# Shaping a minibinder against ribosomal protein uL11

The target was uL11, a protein of the large ribosomal subunit, from a Candidatus Aenigmatarchaeota archaeon. The sequence used may represent just one domain.

Target sequence: MEKINLIVDAGKANLEQLSTKINSLGFNVNEIQKEINEKTKEFSGLKVNVTLILDKENKKYEIKVKAPSVADLVKKELGVELLKISEEDKQKGKTVIGNLSMKQVEKIAKIKAEELGEKDLKKVLKMVISSISTLQGVLIEGKRPKEILKDLKE

Starting binder, 82 residues: MSEKKKKLIDKIMDILLEAEDRKELVEELEKLIKESIKKDGYSIKEIIEAFKLFDLKPTIEPFNINIGNDEIYEFKIYLENQ

Computed backbone of the complex, before any changes:
């Protein structure tokens, strides 16, 4: 059983450099590439971790996609490349990188809930907001993430 | 998710909510890691998995053993944008 860890551009995976290895194990590299691209297309614009498991003896393969981090999903939702305020911007008084709507936070929570297999979406929502609270300069509905967490009581 | 893992997740969330600044956050998370190993019997893998759910990336290094009975790991927490 062969295990290959990949970082791909979501929806645009190119397995050409692995084609000889994958084909020599008895697998169709184009078929696998197409399936990776289908499984990752919702994360377009991000790099995602993919694990390809090739079982030559049983002639089967498995593709495991790890969802992007909360930080990466936040970057995508805000349209920024870095979650950092430059020293120049700080001297101009910038304290906020961006603001997420509750809908955007819920979208991120659904992605993480599917990855975790967790049915309690309210708990996953709290987990996502907690993770966002570690990102300086990111607001939710104009409030600090901790304020949103306190409002989610019960 | 297992009840053991849920308990660790709850403790992480409490620290994230209650810490007043990033220094306190890091100190409390590092304390939680040490206690989870020594008192609650979590494996290092379980701790890393739980912390990664919050984008917390603990660096775990073998402690050079100059103290008695147990292998001890040094833990460092690196927060995303700092």
């Amino acid at each position: 059983m062969e295990k290959i860890n990949l970082i791909v551009d979501a929806g645009k995976a190119n397995l050409e450099q692995l084609s000889t290895k994958i084909n020599s194990l008895g697998f169709n590299v184009n078929e696998i590439q197409k399936e990776i691209n289908e499984k990752t297309k919702e994360f377009s614009g991000l790099k995602v971790n993919v694990t390809l498991i090739l079982d030559k003896e049983n002639k089967k393969y498995e593709i495991k996609v790890k969802a992007p981090s909360v930080a990466d999903l936040v970057k995508k939702e805000l349209g920024v490349e870095l979650l950092k305020i430059s020293e120049e911007d700080k001297q101009k008084g910038k304290t906020v990188i961006g603001n997420l709507s509750m809908k955007q936070v819920e979208k991120i929570a659904k992605i993480k809930a599917e990855e975790l297999g967790e049915k309690d979406l309210k708990k996953v929502l709290k987990m996502v907001i907690s993770s966002i609270s570690t990102l300086q300069g990111v607001l939710i509905e104009g409030k600090r993430p901790k304020e949103i967490l306190k409002d989610l009581k019960e | 998710m297992s009840e053991k893992k849920k308990k660790l997740i709850d403790k992480i969330m409490d620290i994230l909510l209650e810490a007043e600044d990033r220094k306190e956050l890091v100190e409390e998370l590092e304390k939680l890691i040490k206690e989870s190993i020594k008192k609650d019997g979590y494996s290092i893998k379980e701790i890393i998995e739980a912390f990664k759910l919050f984008d917390l990336k603990p660096t775990i290094e073998p402690f050079n053993i100059n103290i008695g009975n147990d292998e001890i790991y040094e833990f460092k927490i690196y927060l995303e944008n700092q």

The site was a mostly helical surface around the target's Met127, Ser130 and Ser131, bordered by loops and by Lys123, Lys126 and Lys146. The binder faced it mainly with helix 1, the end of helix 3 and neighboring loops. All structures and binding outcomes here were computed, and none was measured.

Each variant was made from, and compared with, the best design so far, called the parent sequence. All mutations were in the binder.

## Helix 1 and the end of helix 3

The F54H variant was predicted to bind far less strongly. The binder's Phe54, in helix 3, had rested against the target's Met127, Ser130 and Ser131, with a backbone hydrogen bond to Ser131. Histidine gave no reliable docked structure, perhaps because its smaller, polar ring was a poor partner for methionine. The parent sequence stayed.

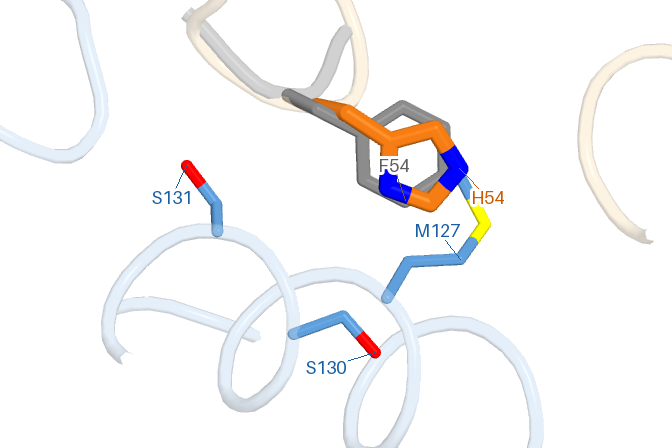
F54H laid onto the parent's pose, with the old side chain gray, the new one orange and the target's Met127, Ser130 and Ser131 blue. Throughout, dashed lines are the polar contacts of just the one model drawn; some don't hold up in repeat predictions, and the text doesn't count them.

With I9V+L17Y, the binder was expected to bind the target more avidly. In helix 1, Val9 kept isoleucine's contact with the target's Met127. Tyr17 kept leucine's backbone hydrogen bond to the target's Lys146 and its packing on Lys146 and Leu149, but not Lys150. The binder's Met1 also reached Met127. An aromatic ring can lie well along a lysine's hydrocarbon stem, though neither mutation could be credited alone. Both entered the parent sequence.

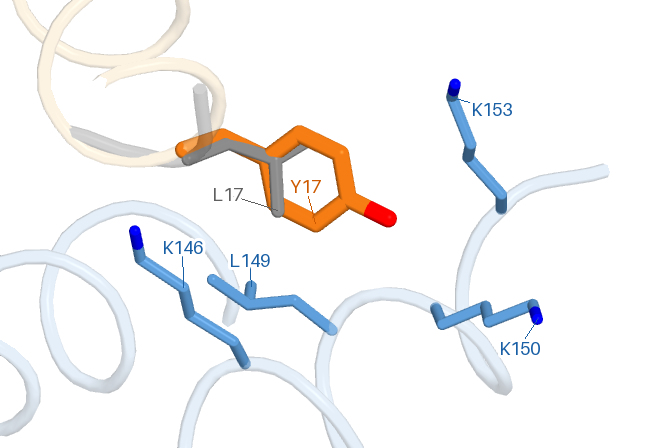
L17Y beside the target's Lys146, Leu149, Lys150 and Lys153.

For M1T+Y17L, the prediction was that binding fell steeply. The N-terminal Met1 had touched the target's Met127, and Tyr17 had covered Lys146 and Leu149, but the variant had no dependable placement. Leucine had docked at position 17 in the starting design, so the shorter, polar Thr1 or the combination with Val9 may have mattered. Neither mutation was kept.

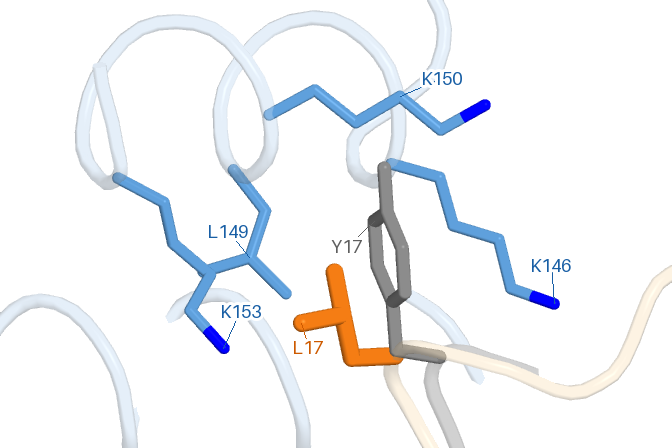
Y17L near the target's Lys146, Leu149, Lys150 and Lys153.

The Y17F+K52E variant was modelled as binding about as strongly as the parent sequence. Phe17 retained the backbone bond to the target's Lys146 and the contact with Leu149, but stopped packing on Lys146. In helix 3, Glu52 formed a salt bridge with the target's Lys66, where Lys52 had had no steady partner. Either the tyrosine hydroxyl mattered little or the two changes offset each other. The pair was not adopted.

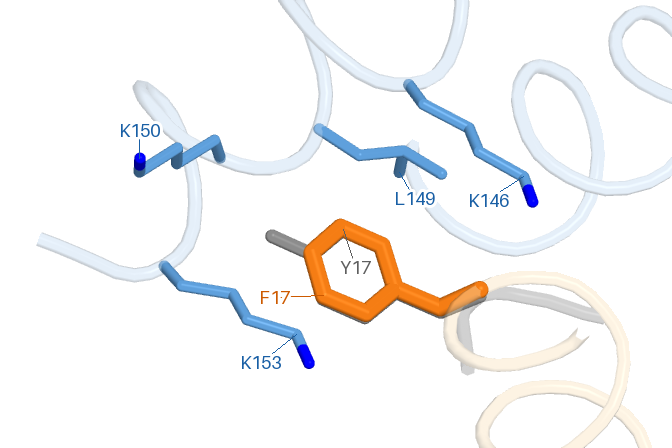
Y17F with the target's Lys146, Leu149, Lys150 and Lys153.

With M13W+D55N, the binder was predicted to hold the target much less avidly. Met13, in helix 1, had packed against the target's Lys126 and Met127. Asp55, in the loop after helix 3, had touched the target's Val70 and hydrogen-bonded to Ser131 and the Ala71 backbone. No trustworthy complex emerged, and this variant could not separate added bulk at one position from lost charge at the other. It was discarded.

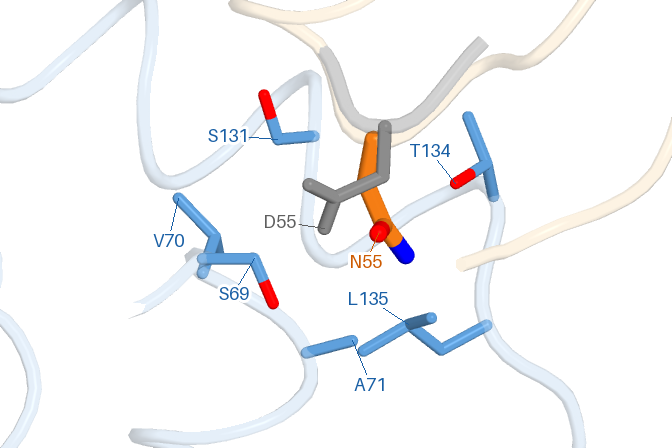
D55N among the target's Ser69, Val70, Ala71, Ser131, Thr134 and Leu135.

## Helix 2 and the residues leading into it

The computed call for E30L was that binding went up. Neither glutamate nor leucine at this helix 2 position made steady contact with the target, so contacts did not explain the gain. Leucine favors helices and might have steadied the binder's own fold. Leu30 joined the parent sequence.

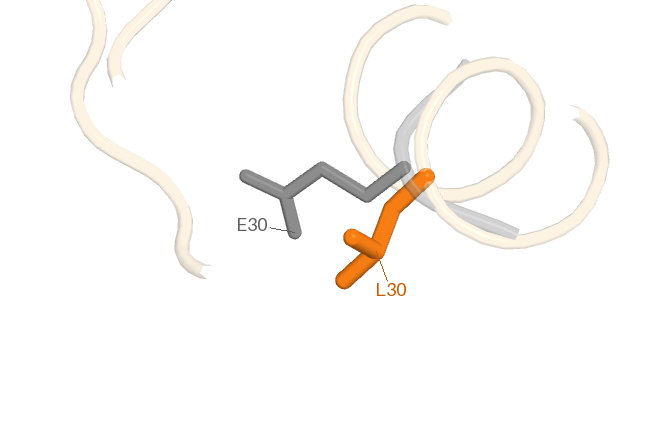
E30L, with no target residue close enough to be drawn.

The Y17I variant was expected to bind far less strongly. Ile17 still touched the target's Leu149 but lost both the packing and the backbone bond with Lys146. The binder's Leu16 lost its own bond to Lys146, while its Met1 and Lys6 let go of the target's Glu118 and Lys123. A new salt bridge from the binder's Glu18 to the target's Lys153 did not compensate. Unlike leucine, phenylalanine and tyrosine, isoleucine branches right beside the backbone, which may have disturbed this end of helix 1. Tyr17 was retained.

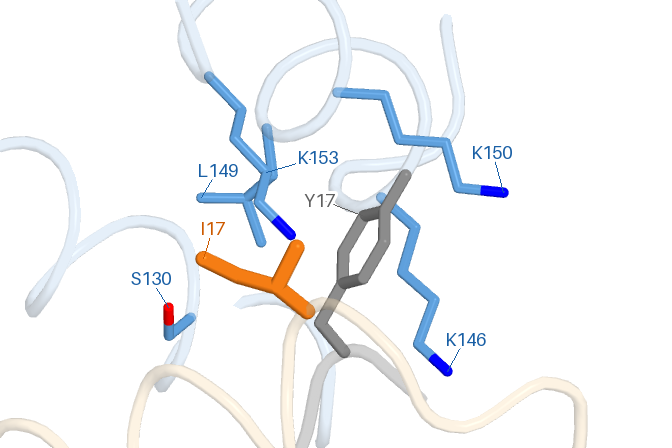
Y17I near the target's Ser130, Lys146, Leu149, Lys150 and Lys153.

With D10K+L16K, the binder's predicted grip on the target was much weaker. In helix 1, Asp10 had formed a salt bridge with the target's Lys123, while Leu16 had packed on Ser130 and bonded through its backbone to Lys146. The variant found no convincing pose. Two added lysines plausibly repelled this lysine-rich surface, although their separate effects were unknown. Both were dropped.

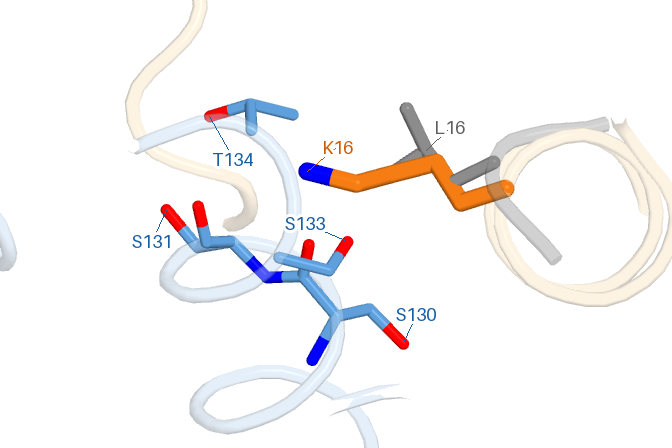
L16K laid onto the parent's pose, beside the target's Ser130, Ser131, Ser133 and Thr134.

For A19M+D70N, modelled binding was down. Met19, in the loop after helix 1, kept alanine's backbone bond to the target's Lys146. The binder's loop residue Asp70 had only grazed the target's Lys84, and Asn70 had no steady contact. Meanwhile, the binder's Glu20 gained salt bridges to the target's Arg144 and Lys146, and its Asp55 bonded to Ser131. These added contacts left the decline unexplained, and the parent sequence stood.

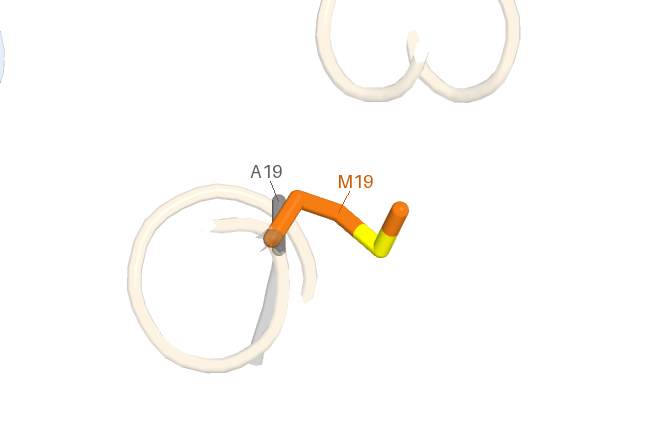
A19M, with no target residue within drawing range.

## Helix 3 and the rim of the interface

The K52E variant was predicted to bind about as strongly as the parent sequence. This time Glu52, like Lys52, had no steady target contact, although the binder's Asp55 gained a hydrogen bond to the target's Ser131. The earlier bridge to the target's Lys66 did not recur, suggesting that charge here mattered little. Lys52 stayed.

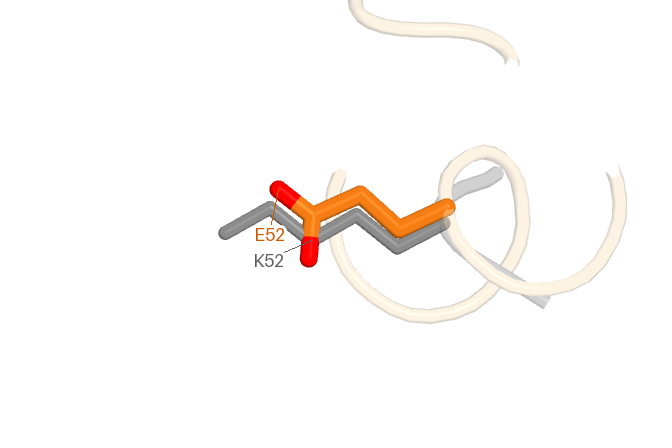
K52E, shown without any nearby target residue.

With F54H, now on the parent sequence carrying Val9, Tyr17 and Leu30, the binder was again expected to bind far less avidly. Phe54 had still covered the target's Met127, Ser130 and Ser131, and histidine again left the docking uncertain. The gains elsewhere apparently could not offset a polar ring here, and the mutation was set aside.

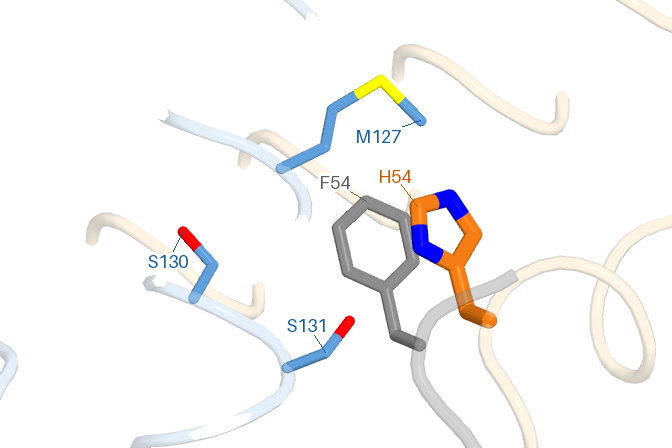
F54H against the target's Met127, Ser130 and Ser131.

The prediction for R22M was that binding went down. Arg22, in helix 2, had hydrogen-bonded to the backbone of the target's Thr134 and leaned on Gln136. Met22 made no lasting contact, probably because it lacked arginine's reach and hydrogen-bond donors. Arginine was kept.

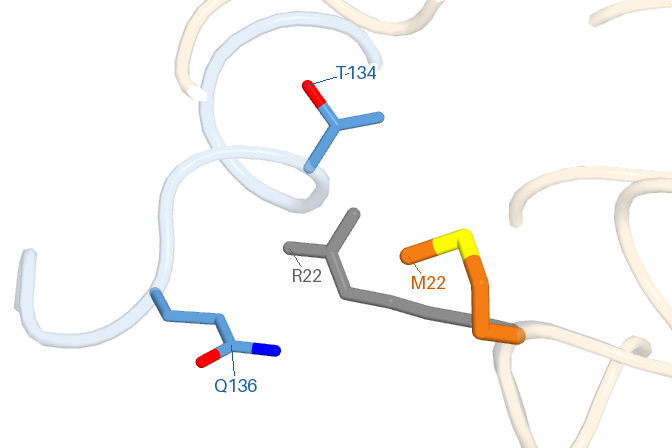
R22M near the target's Thr134 and Gln136.

The G68L variant was modelled as binding less strongly. The binder's loop residue Gly68 had just brushed the target's Thr134 and Leu135, and Leu68 made no steady contact. Farther off, the binder's Met1 lost its backbone bond to the target's Glu118, and its Lys6 came off Lys123. Glycine permits backbone angles that leucine disfavors, so the loop may have changed shape. The mutation was not retained.

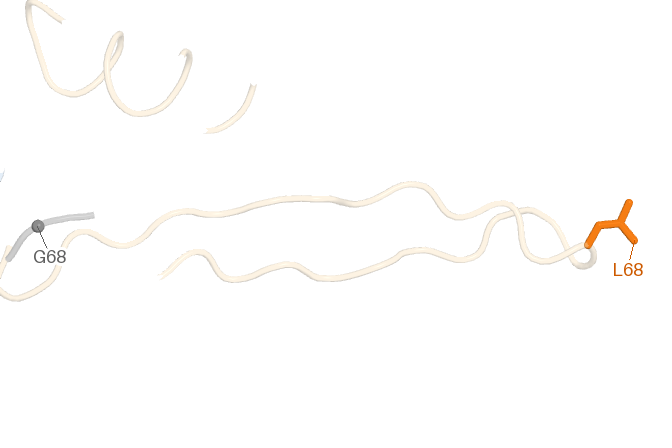
G68L, with the old binder laid onto the new pose and no target residue close enough to be drawn.

With F54Y, the binder was predicted to bind the target much less avidly. Tyrosine added only a hydroxyl to the ring that had lain on the target's Met127, Ser130 and Ser131, yet no credible pose remained. Together with histidine, this suggested a snug site intolerant of polar ring atoms. Phe54 stayed.

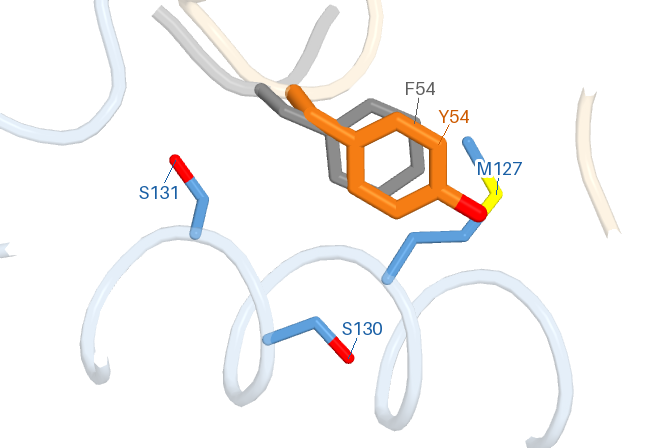
F54Y beside the target's Met127, Ser130 and Ser131.

## Helix 1 and the loop after helix 3

For M13W alone, computed binding was sharply down. The binder's flexible Met13 had fitted against the target's Lys126 and Met127, whereas tryptophan gave no reliable complex. Its broad, rigid rings probably did not fit, which would have been enough to account for the M13W+D55N result. Met13 was kept.

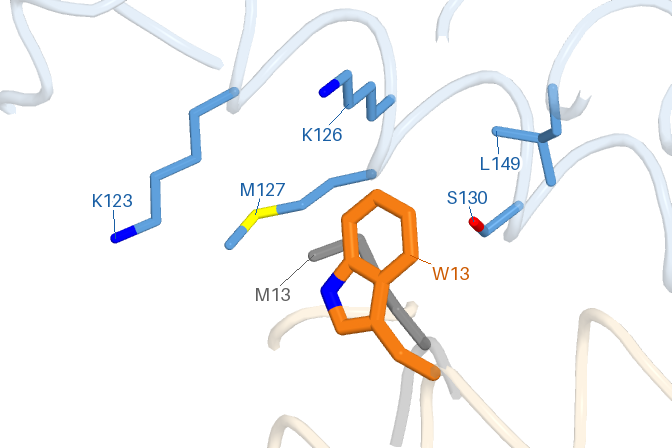
M13W among the target's Lys123, Lys126, Met127, Ser130 and Leu149.

The D55N variant was expected to bind more strongly. In this parent sequence, Asp55 had hydrogen-bonded to the backbone of the target's Val70 and Ala71. Asn55 gave up Val70 but bonded to the Ala71 and Ser131 backbones and to the Ser131 and Thr134 side chains, while packing on Ala71 and Leu135. An amide both donates and accepts hydrogen bonds, and is easier to bury than a charge, which likely suited this uncharged patch.

Elsewhere, the binder's Leu16 reached the target's Thr134, Leu53 made a backbone bond to Ser131, and Met1 traded its bond to Glu118 for one to Leu116. The binder's Lys6 and Tyr17 stopped packing on Lys123 and Lys146, respectively. Asn55 entered the parent sequence, showing how a useful mutation could be masked in a pair.

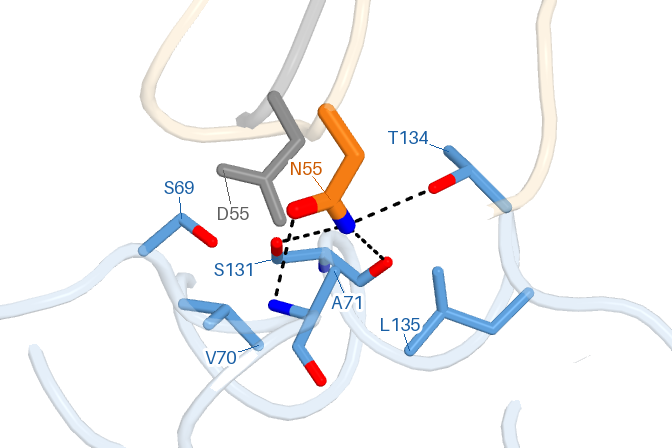
D55N with the target's Ser69, Val70, Ala71, Ser131, Thr134 and Leu135.

With L16Y, the binder's predicted hold on the target was far weaker. Leu16 had nestled against the target's Ser130 and Thr134, its backbone bonded to Lys146. Tyrosine yielded no dependable structure of the complex, possibly because, like lysine, it was too long and polar for that space. Leu16 remained.

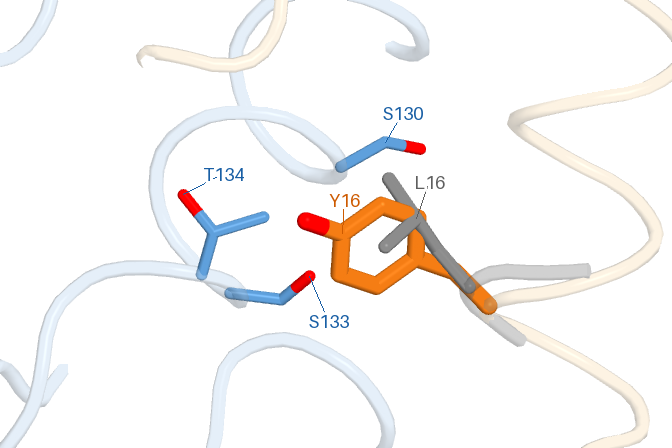
L16Y laid onto the parent's pose, near the target's Ser130, Ser133 and Thr134.

The modelled call for K6R was that binding was essentially flat. In helix 1, Arg6 preserved lysine's salt bridge with the target's Glu118. It also packed on the target's Lys123, bringing like charges close, while the binder's Met1 regained a backbone bond to Glu118. Extra contact and repulsion may have cancelled, and Lys6 stayed.

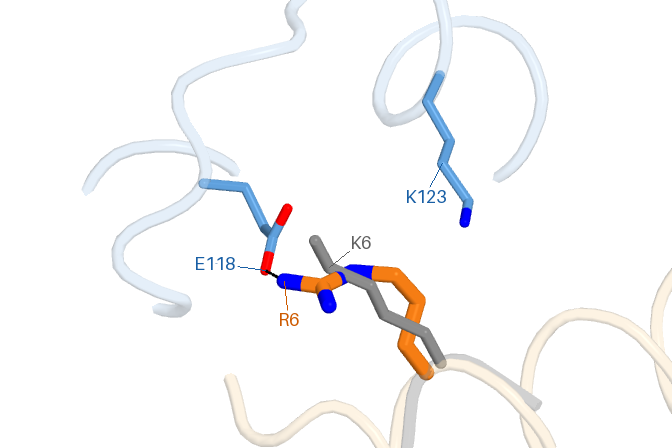
K6R beside the target's Glu118 and Lys123.

## The whole interface

The best design carried I9V+L17Y+E30L+D55N. It was predicted to bind far more strongly than the starting binder, with a confidently modelled interface.

Final binder: MSEKKKKLVDKIMDILYEAEDRKELVEELLKLIKESIKKDGYSIKEIIEAFKLFNLKPTIEPFNINIGNDEIYEFKIYLENQ

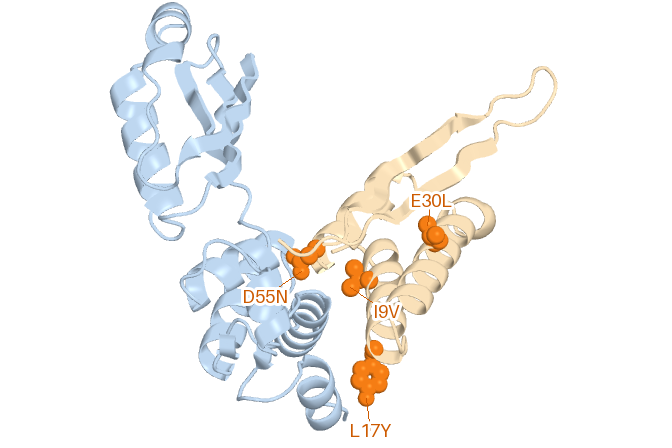
The final complex, with the target pale blue, the binder pale orange and side chains that differ from the start as orange spheres.

The predictions favored a close-fitting nonpolar core, with the binder's Val9, Met13 and Phe54 on the target's Met127, Leu16 on Ser130 and Thr134, and Met1 and Leu53 on Leu116. Beside this core, they preferred a neutral amide at binder position 55, bonding to the target's Ala71, Ser131 and Thr134. An aromatic ring at position 17 suited the target's Leu149, with the binder's backbone at 16, 17 and 19 bonded to Lys146.

Around the rim, the favored design paired its Asp10 with the target's Lys123 and its Lys6 with Glu118. It also kept Arg22 and Gly68, although neither had a steady target contact in the final model, and carried Leu30 away from the interface. The predictions argued against polar rings at 54, bulky aromatics at 13 or 16, isoleucine at 17, and adding lysines at 10 and 16 together.